# Side-chain swaps in a minibinder against a peptidylprolyl isomerase

The target was a peptidylprolyl isomerase from Opisthokonta, or possibly one domain of it.

Target sequence: MKLTYILLICAFVAASAASDPKVKIGIKKRVENCTRKAKGGDLVHVHYRGALQDGTEFDSSYSRGTPFSFTLGARQVIKGWDQGILGMCEGEQRKLTIPPELGYGASGAGGGKIPPNAVLVFDTELVKIEPRSGSEEL

Starting binder: HKKERKKEYKKNKKKYNKYMKKKLILYIIDIIHTIIVIAIQPYVDKYGSKKEQIIVEIILSILTLIHIVVHYKMLRKVHKKLNKLDLILQVLQ

Computed backbone of the complex, before any changes:
């Protein structure tokens, strides 16, 4: 097989690899008079329930009684959260369906609770936004 | 609020369709490049000297490598924009 034909096959493979998987977002509770939307760099407080696609729960902030807090867009959480929580209003609720590439991938997590290549379903509630300027005054 | 959301949805949907057309054009360019290589290579193999066959193989390989890199970069940009617009459209729906 000629080198040029091998390179043409590589071109098709490369084109297939150019796309990225994305989060599926469902709005469960919309906030109509939203004055503040979560932006990159904000400290956000989120209640959540995480489940596998078959409905098996693997984690919940509700069972702990306190929201989980993190800096949005800082890769402190799985990529699906950074994408799916962006732009939420305080009090908004979203269902996030996260492909494994934006979750825990082939490795899984939670000591086997999240198997390899798992699609994750999160019910999320944005409890509070603490805006951060990104500048340091400390 | 609902009227403003529908208006913003339509605006972003038009942008999405624009980038979908750009994606289609990039795939068409890939097909055209493939057809050109498939047409040239057998012709030179049949009618070209041994030296000409080697020279054409090298030139087409270099052009195909350049095509792969440039096409991938352009397609990545289009896919990134489409993904961002898709997330926006999902929220506005």
């Amino acid at each position: 097989m000629k080198l040029t034909y091998i390179l043409l096959i590589c071109a098709f493979v490369a084109a297939s690899a150019a796309s990225d998987p994305k989060v599926k977002i469902g709005i469960k509770k919309r906030v109509e008079n939203c004055t503040r939307k979560a932006k990159g760099g904000d400290l956000v407080h989120v209640h959540y329930r995480g489940a596998l696609q078959d409905g098996t729960e693997f984690d919940s902030s509700y069972s702990r009684g306190t929201p989980f807090s993190f800096t949005l867009g800082a890769r402190q959480v799985i990529k699906g959260w950074d994408q799916g929580i962006l732009g939420m209003c305080e009090g908004e609720q979203r269902k996030l369906t996260i492909p494994p590439e934006l979750g825990y991938g082939a490795s899984g997590a939670g000591g086997g609770k999240i198997p390899p290549n798992a699609v994750l379903v999160f019910d999320t509630e944005l409890v509070k936004i603490e805006p951060r300027s990104g500048s340091e005054e400390l | 609020h609902k009227k403003e959301r529908k208006k913003e949805y339509k605006k972003n949907k038009k942008k999405y369709n624009k980038y979908m057309k750009k994606k289609l054009i990039l795939y068409i360019i890939d097909i055209i490049h493939t057809i050109i290589v498939i047409a040239i290579q057998p012709y030179v193999d049949k009618y070209g000297s041994k030296k000409e066959q080697i020279i054409v193989e090298i030139i087409l390989s270099i052009l195909t490598l350049i095509h792969i890199v440039v096409h991938y970069k352009m397609l990545r940009k289009v896919h990134k924009k489409l993904n961002k617009l898709d997330l926006i459209l999902q929220v506005l729906q």

All structures and binding effects described here were predicted by computation, not measured.

1. The first candidate carried P42I, in the binder's first helix, where the proline only grazed target Y5. It ranked higher than the starting design and became the template for further swaps. The isoleucine was no more engaged with Y5, but binder I38 now reached target L8, and binder S61 met target L3. Proline disrupts helical hydrogen bonding, so removing it probably helped by letting the helix settle against the target.

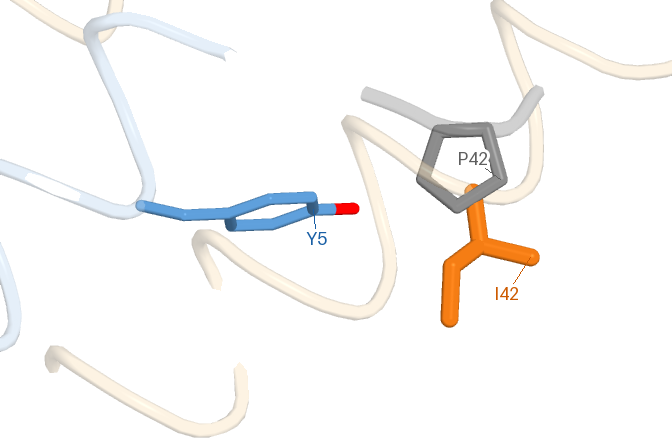
P42I beside target Y5, with the old side chain in gray, the new one in orange and the target in blue. Dashes in these pictures mark polar contacts in a single prediction; the discussion ignores those that don't recur across predictions.

2. D30P+Q90I altered both helices. Binder D30 had rested against target F12, while Q90 lay on target I25 and hydrogen-bonded to the backbone of V23 and I25. The pair was predicted to weaken binding greatly and was dropped. P30 and I90 still touched F12 and I25 respectively, but the backbone bonds were gone, as was the bond from binder Q41 to target T4. A proline within a helix and the loss of glutamine's amide were both plausible causes, and their effects could not be separated.

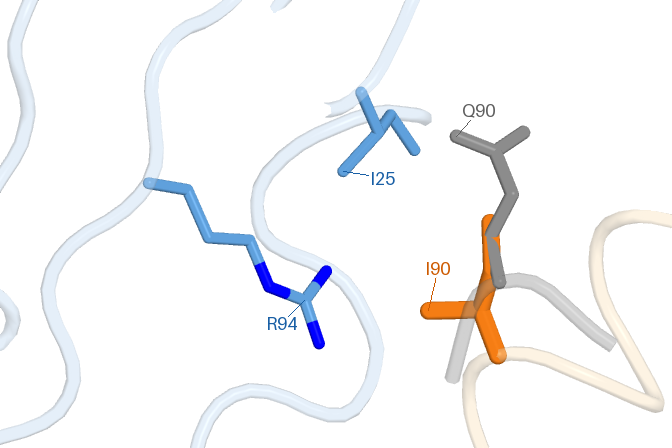
Q90I with target I25 and R94, the old binder superimposed on the new pose.

3. D45N removed the charge from a first-helix residue that formed a salt bridge with target K2. The candidate ranked lower, so the template kept D45. Asparagine still hydrogen-bonded to K2, although binder Q41 lost its contact with that lysine. Since the two side chains are nearly the same shape, the negative charge was probably what mattered.

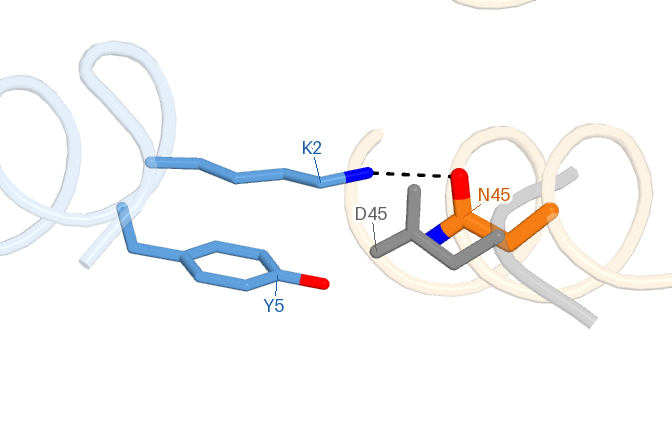
D45N with target K2 and Y5.

4. Y27P+T64L replaced a first-helix tyrosine that skimmed target A15 and a second-helix threonine seated against target L7 and L8. Predicted binding weakened, and neither swap was kept. The binder shifted, bringing L64 onto target Y5 and taking binder T34 and V37 off target L8. The larger leucine may not have fitted the threonine's space, or the proline may have distorted the first helix.

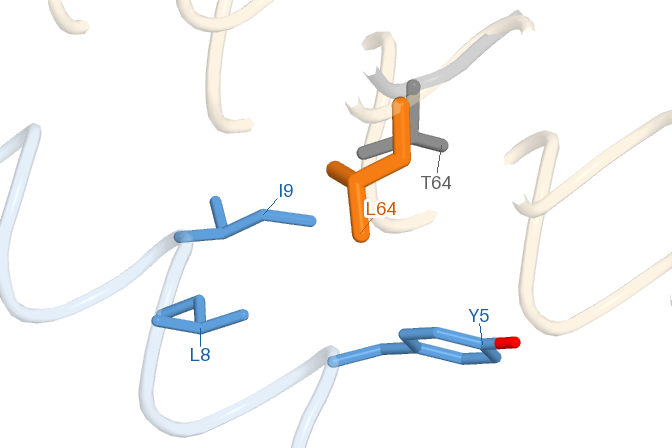
T64L with target Y5, L8 and I9, the old binder overlaid on the new pose.

5. L60I changed the branching of a second-helix side chain that made only glancing contact with target T4. It ranked below the template and was set aside. Isoleucine sat more fully against T4, but binder T64 lost target L8 and binder I68 lost target C10. The local gain seems to have come at the expense of the fit farther along the helix.

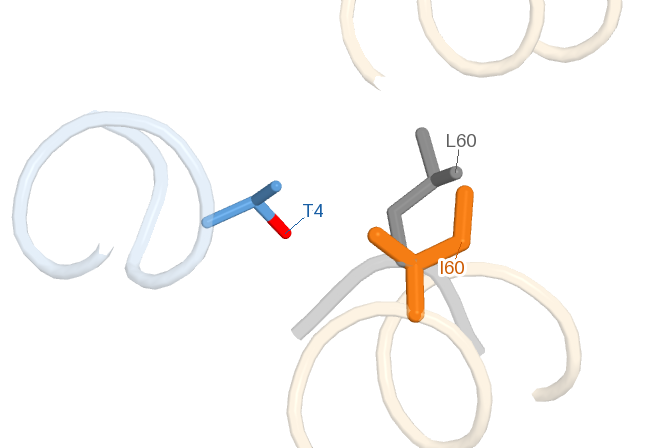
L60I next to target T4.

6. R76K+V91E involved two second-helix sites. R76 had a salt bridge to target D20 and lay against target A18, hydrogen-bonding to its backbone. V91 touched target I25 and R94 and made a backbone hydrogen bond to target R30. The combination was predicted to weaken binding, and the template stood. K76 kept the salt bridge but lost the bond to A18, while E91 formed a salt bridge with R94 and gave up I25. The new charge pair apparently did not repay the losses, though neither swap could be blamed alone.

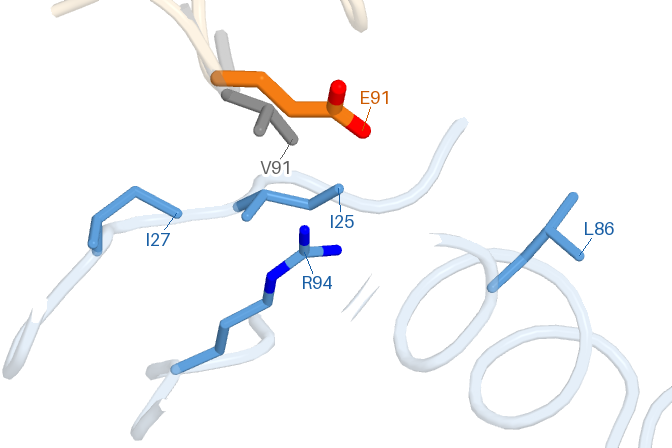
V91E among target I25, I27, L86 and R94.

7. E57A shortened a second-helix glutamate that hydrogen-bonded to the backbone of target L3. This candidate ranked far lower and was discarded. Alanine made no lasting contact, and the binder moved, losing the contacts of its I38 and S61 with target L8 and L3, along with the bond from its Q41 to target T4. Alanine suits a helix well, so the likelier explanation was that the long polar side chain had held this end of the target in register.

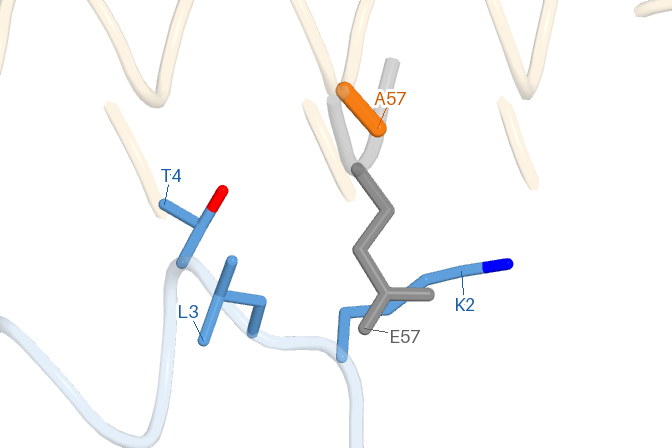
E57A with target K2, L3 and T4.

8. Q41W put tryptophan where a first-helix glutamine lay against target K2 and Y5 and hydrogen-bonded to T4. The swap was predicted to weaken binding, so Q41 stayed. Tryptophan found no stable partner, and the salt bridge between binder D45 and target K2 also disappeared. The indole was probably too bulky for a site that had accommodated a slim polar side chain.

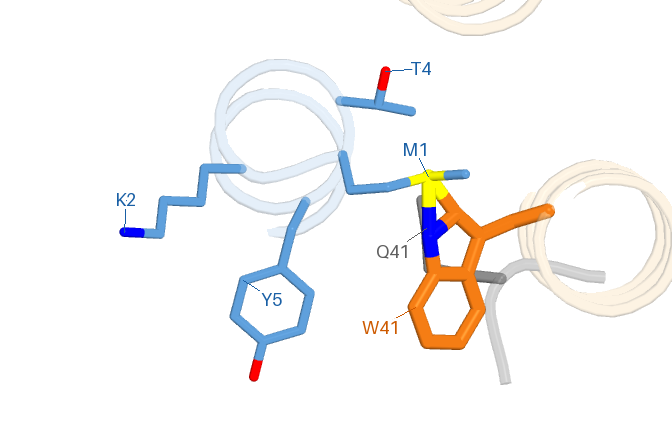
Q41W with target M1, K2, T4 and Y5.

9. K18I+L87Y paired a first-helix position that had no persistent target contact with a second-helix leucine touching target I25 and Q83. The candidate ranked higher, and both swaps entered the template. I18 still did not engage the target, whereas Y87 stayed on I25 and added a hydrogen bond to the backbone of target L86. A ring for packing, tipped with a hydroxyl, made tyrosine an attractive explanation, but an indirect contribution from I18 could not be excluded.

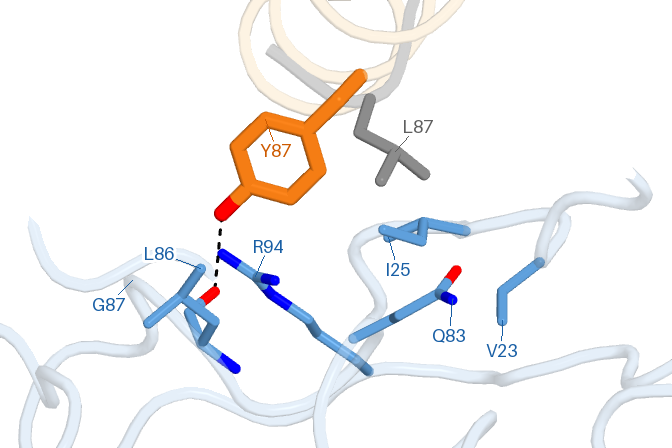
L87Y among target V23, I25, Q83, L86, G87 and R94.

10. V37A+Q41H changed neighboring turns of the first helix, where V37 contacted target L8 and Q41 engaged target K2, T4 and Y5. The result ranked lower and was not carried forward. Histidine preserved the glutamine's partners, including the hydrogen bond to T4, but A37 only brushed T4 and L8, and binder I38 lost L8 as well. Thinner hydrophobic cover around L8 was a likely cause, although the histidine may have contributed.

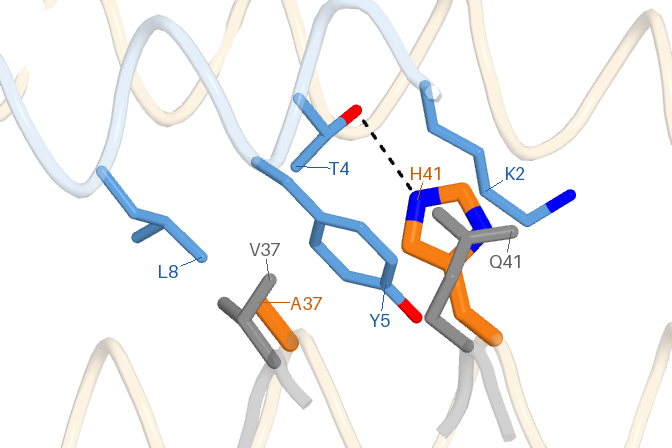
V37A+Q41H with target K2, T4, Y5 and L8.

11. Y72I exchanged a second-helix aromatic ring, which lay across target A14 and A18, for a shorter branched side chain. Predicted binding fell sharply, and the template retained Y72. Isoleucine reached only A14, binder R76 lost both its packing and its hydrogen bond at A18, and binder I68 came off target C10. Alanines leave a shallow surface on a helix, and the broad ring probably covered it while keeping its neighbors in position.

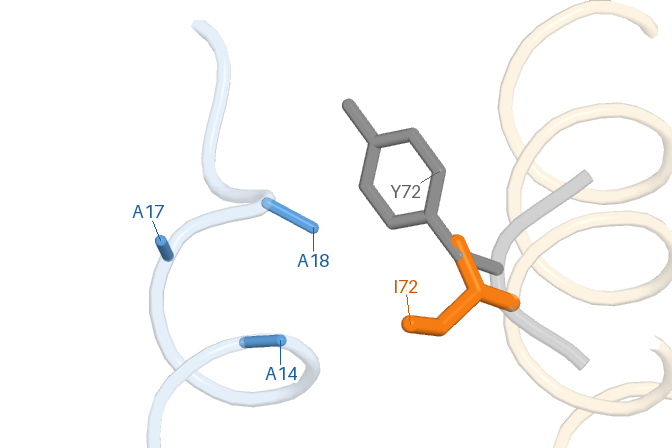
Y72I opposite target A14, A17 and A18.

12. H79Q replaced a second-helix histidine in contact with target A18 and S19. The ranking was essentially unchanged, and H79 remained in the template. Glutamine touched only S19, while binder N83 gained a hydrogen bond to target D20. Either these changes offset each other or the histidine's contact with A18 counted for little.

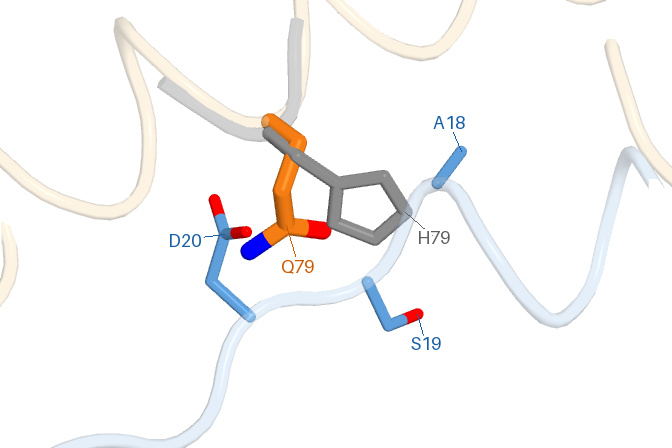
H79Q with target A18, S19 and D20.

13. L75Y+Y87V enlarged one second-helix residue and shrank another. L75 had sat against target A15 and A18, and Y87 had touched target I25 while bonding to the backbone of target L86. Together the swaps were predicted to weaken binding, and both were rejected. Y75 kept the leucine's partners, V87 kept I25 without the hydrogen bond, and binder L65 lost target L7. This was consistent with a useful role for the Y87 hydroxyl, but extra bulk at position 75 could also have been responsible.

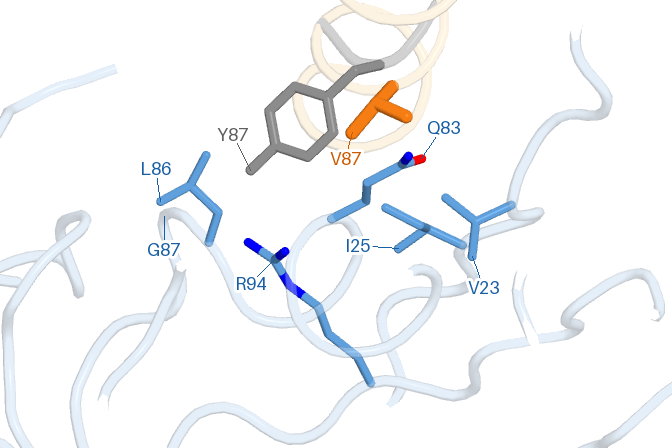
Y87V among target V23, I25, Q83, L86, G87 and R94.

14. Q93M altered the binder's C-terminal residue, which made a backbone hydrogen bond to target R30. It ranked about level with the template and was not adopted. Methionine made only marginal contact with R30, and binder Q90 lost its bond to the backbone of target V23. Chain ends are often mobile, which may explain why the change mattered so little.

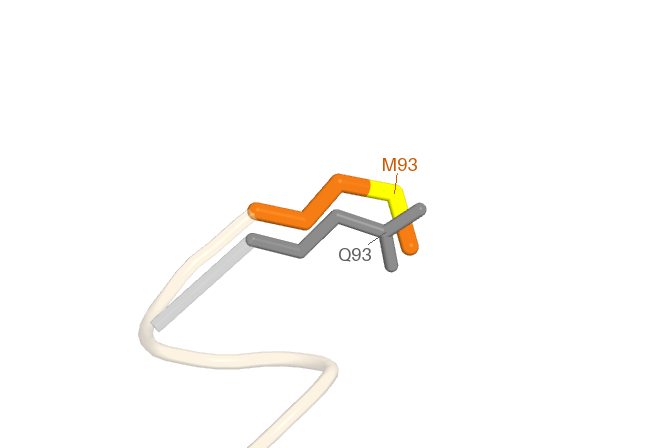
Q93M, with no target residue near enough to be drawn.

15. D30Q put a longer, neutral side chain at the first-helix position that leaned on target F12. It was predicted to strengthen binding and joined the template. Glutamine kept F12, reached target A11 and hydrogen-bonded to its backbone, although binder E57 lost contact with target K2 and binder S61 lost a bond to target T4. Unlike a charged aspartate, an amide can donate to a backbone carbonyl. That ability, perhaps with the removal of charge beside a nonpolar patch, probably explained the gain.

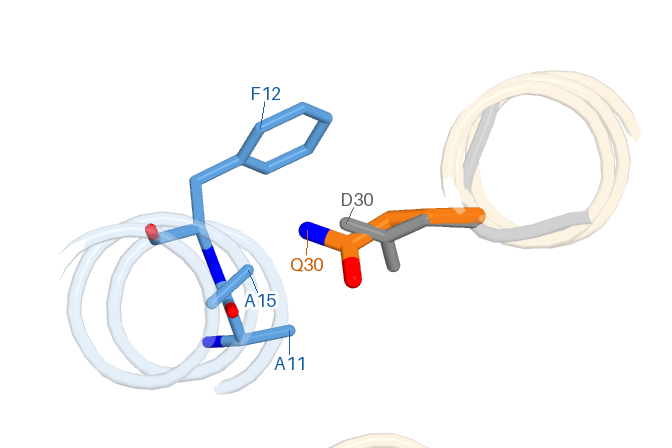
D30Q with target A11, F12 and A15.

16. Q30M replaced that glutamine, which touched target F12 and bonded to A11, with a nonpolar side chain of similar length. The candidate ranked lower, leaving Q30 in place. Methionine lay against target F12 and A15 but lost A11 and the hydrogen bond, and contacts gained elsewhere did not compensate. Across aspartate, glutamine and methionine, the simplest reading was that this position benefited from a hydrogen-bond donor, beyond mere length or neutrality.

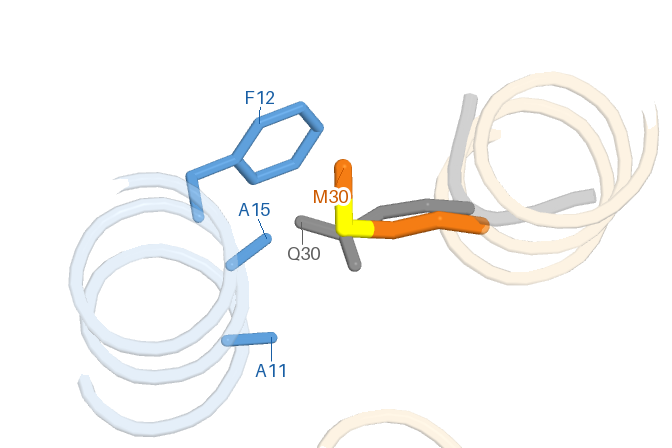
Q30M with target A11, F12 and A15.

The best design was candidate 15, carrying K18I+D30Q+P42I+L87Y. It ranked far higher than the starting binder, and its interface was predicted with confidence.

Final binder: HKKERKKEYKKNKKKYNIYMKKKLILYIIQIIHTIIVIAIQIYVDKYGSKKEQIIVEIILSILTLIHIVVHYKMLRKVHKKLNKLDYILQVLQ

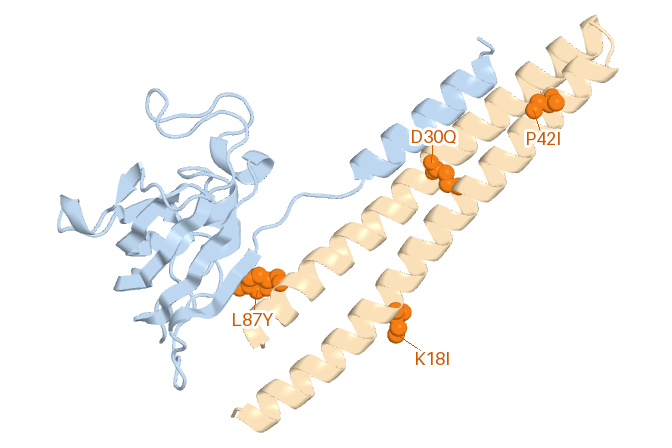
The whole final complex, with the target in pale blue, the binder in pale orange and the side chains that differ from the start as orange spheres.

Along the target's N-terminal helix, the predictions favored continuous packing. Binder T34, V37, I38, T64, L65 and I68 covered the stretch from target L7 to F12, while the broad ring of binder Y72 and the leucine at 75 lay over target A14, A15 and A18. Farther along, the favored design had tyrosine at binder position 87, touching target I25 and bonding to the L86 backbone, though that residue was never changed on its own.

Around this packing, the predictions favored specific polar side chains on the binder: a negative charge at 45 for target K2, a slim hydrogen-bonding residue at 41 for target T4, and glutamine at 30 and glutamate at 57 to reach the target backbone. Binder R76 and Q90 also bonded to that backbone, with support only from paired swaps. Positions 79 and 93 tolerated the swaps tried. The changes to avoid were proline within the first helix, tryptophan-sized bulk at 41, loss of the ring at 72, and nonpolar replacements for side chains that hydrogen-bonded to the target's backbone.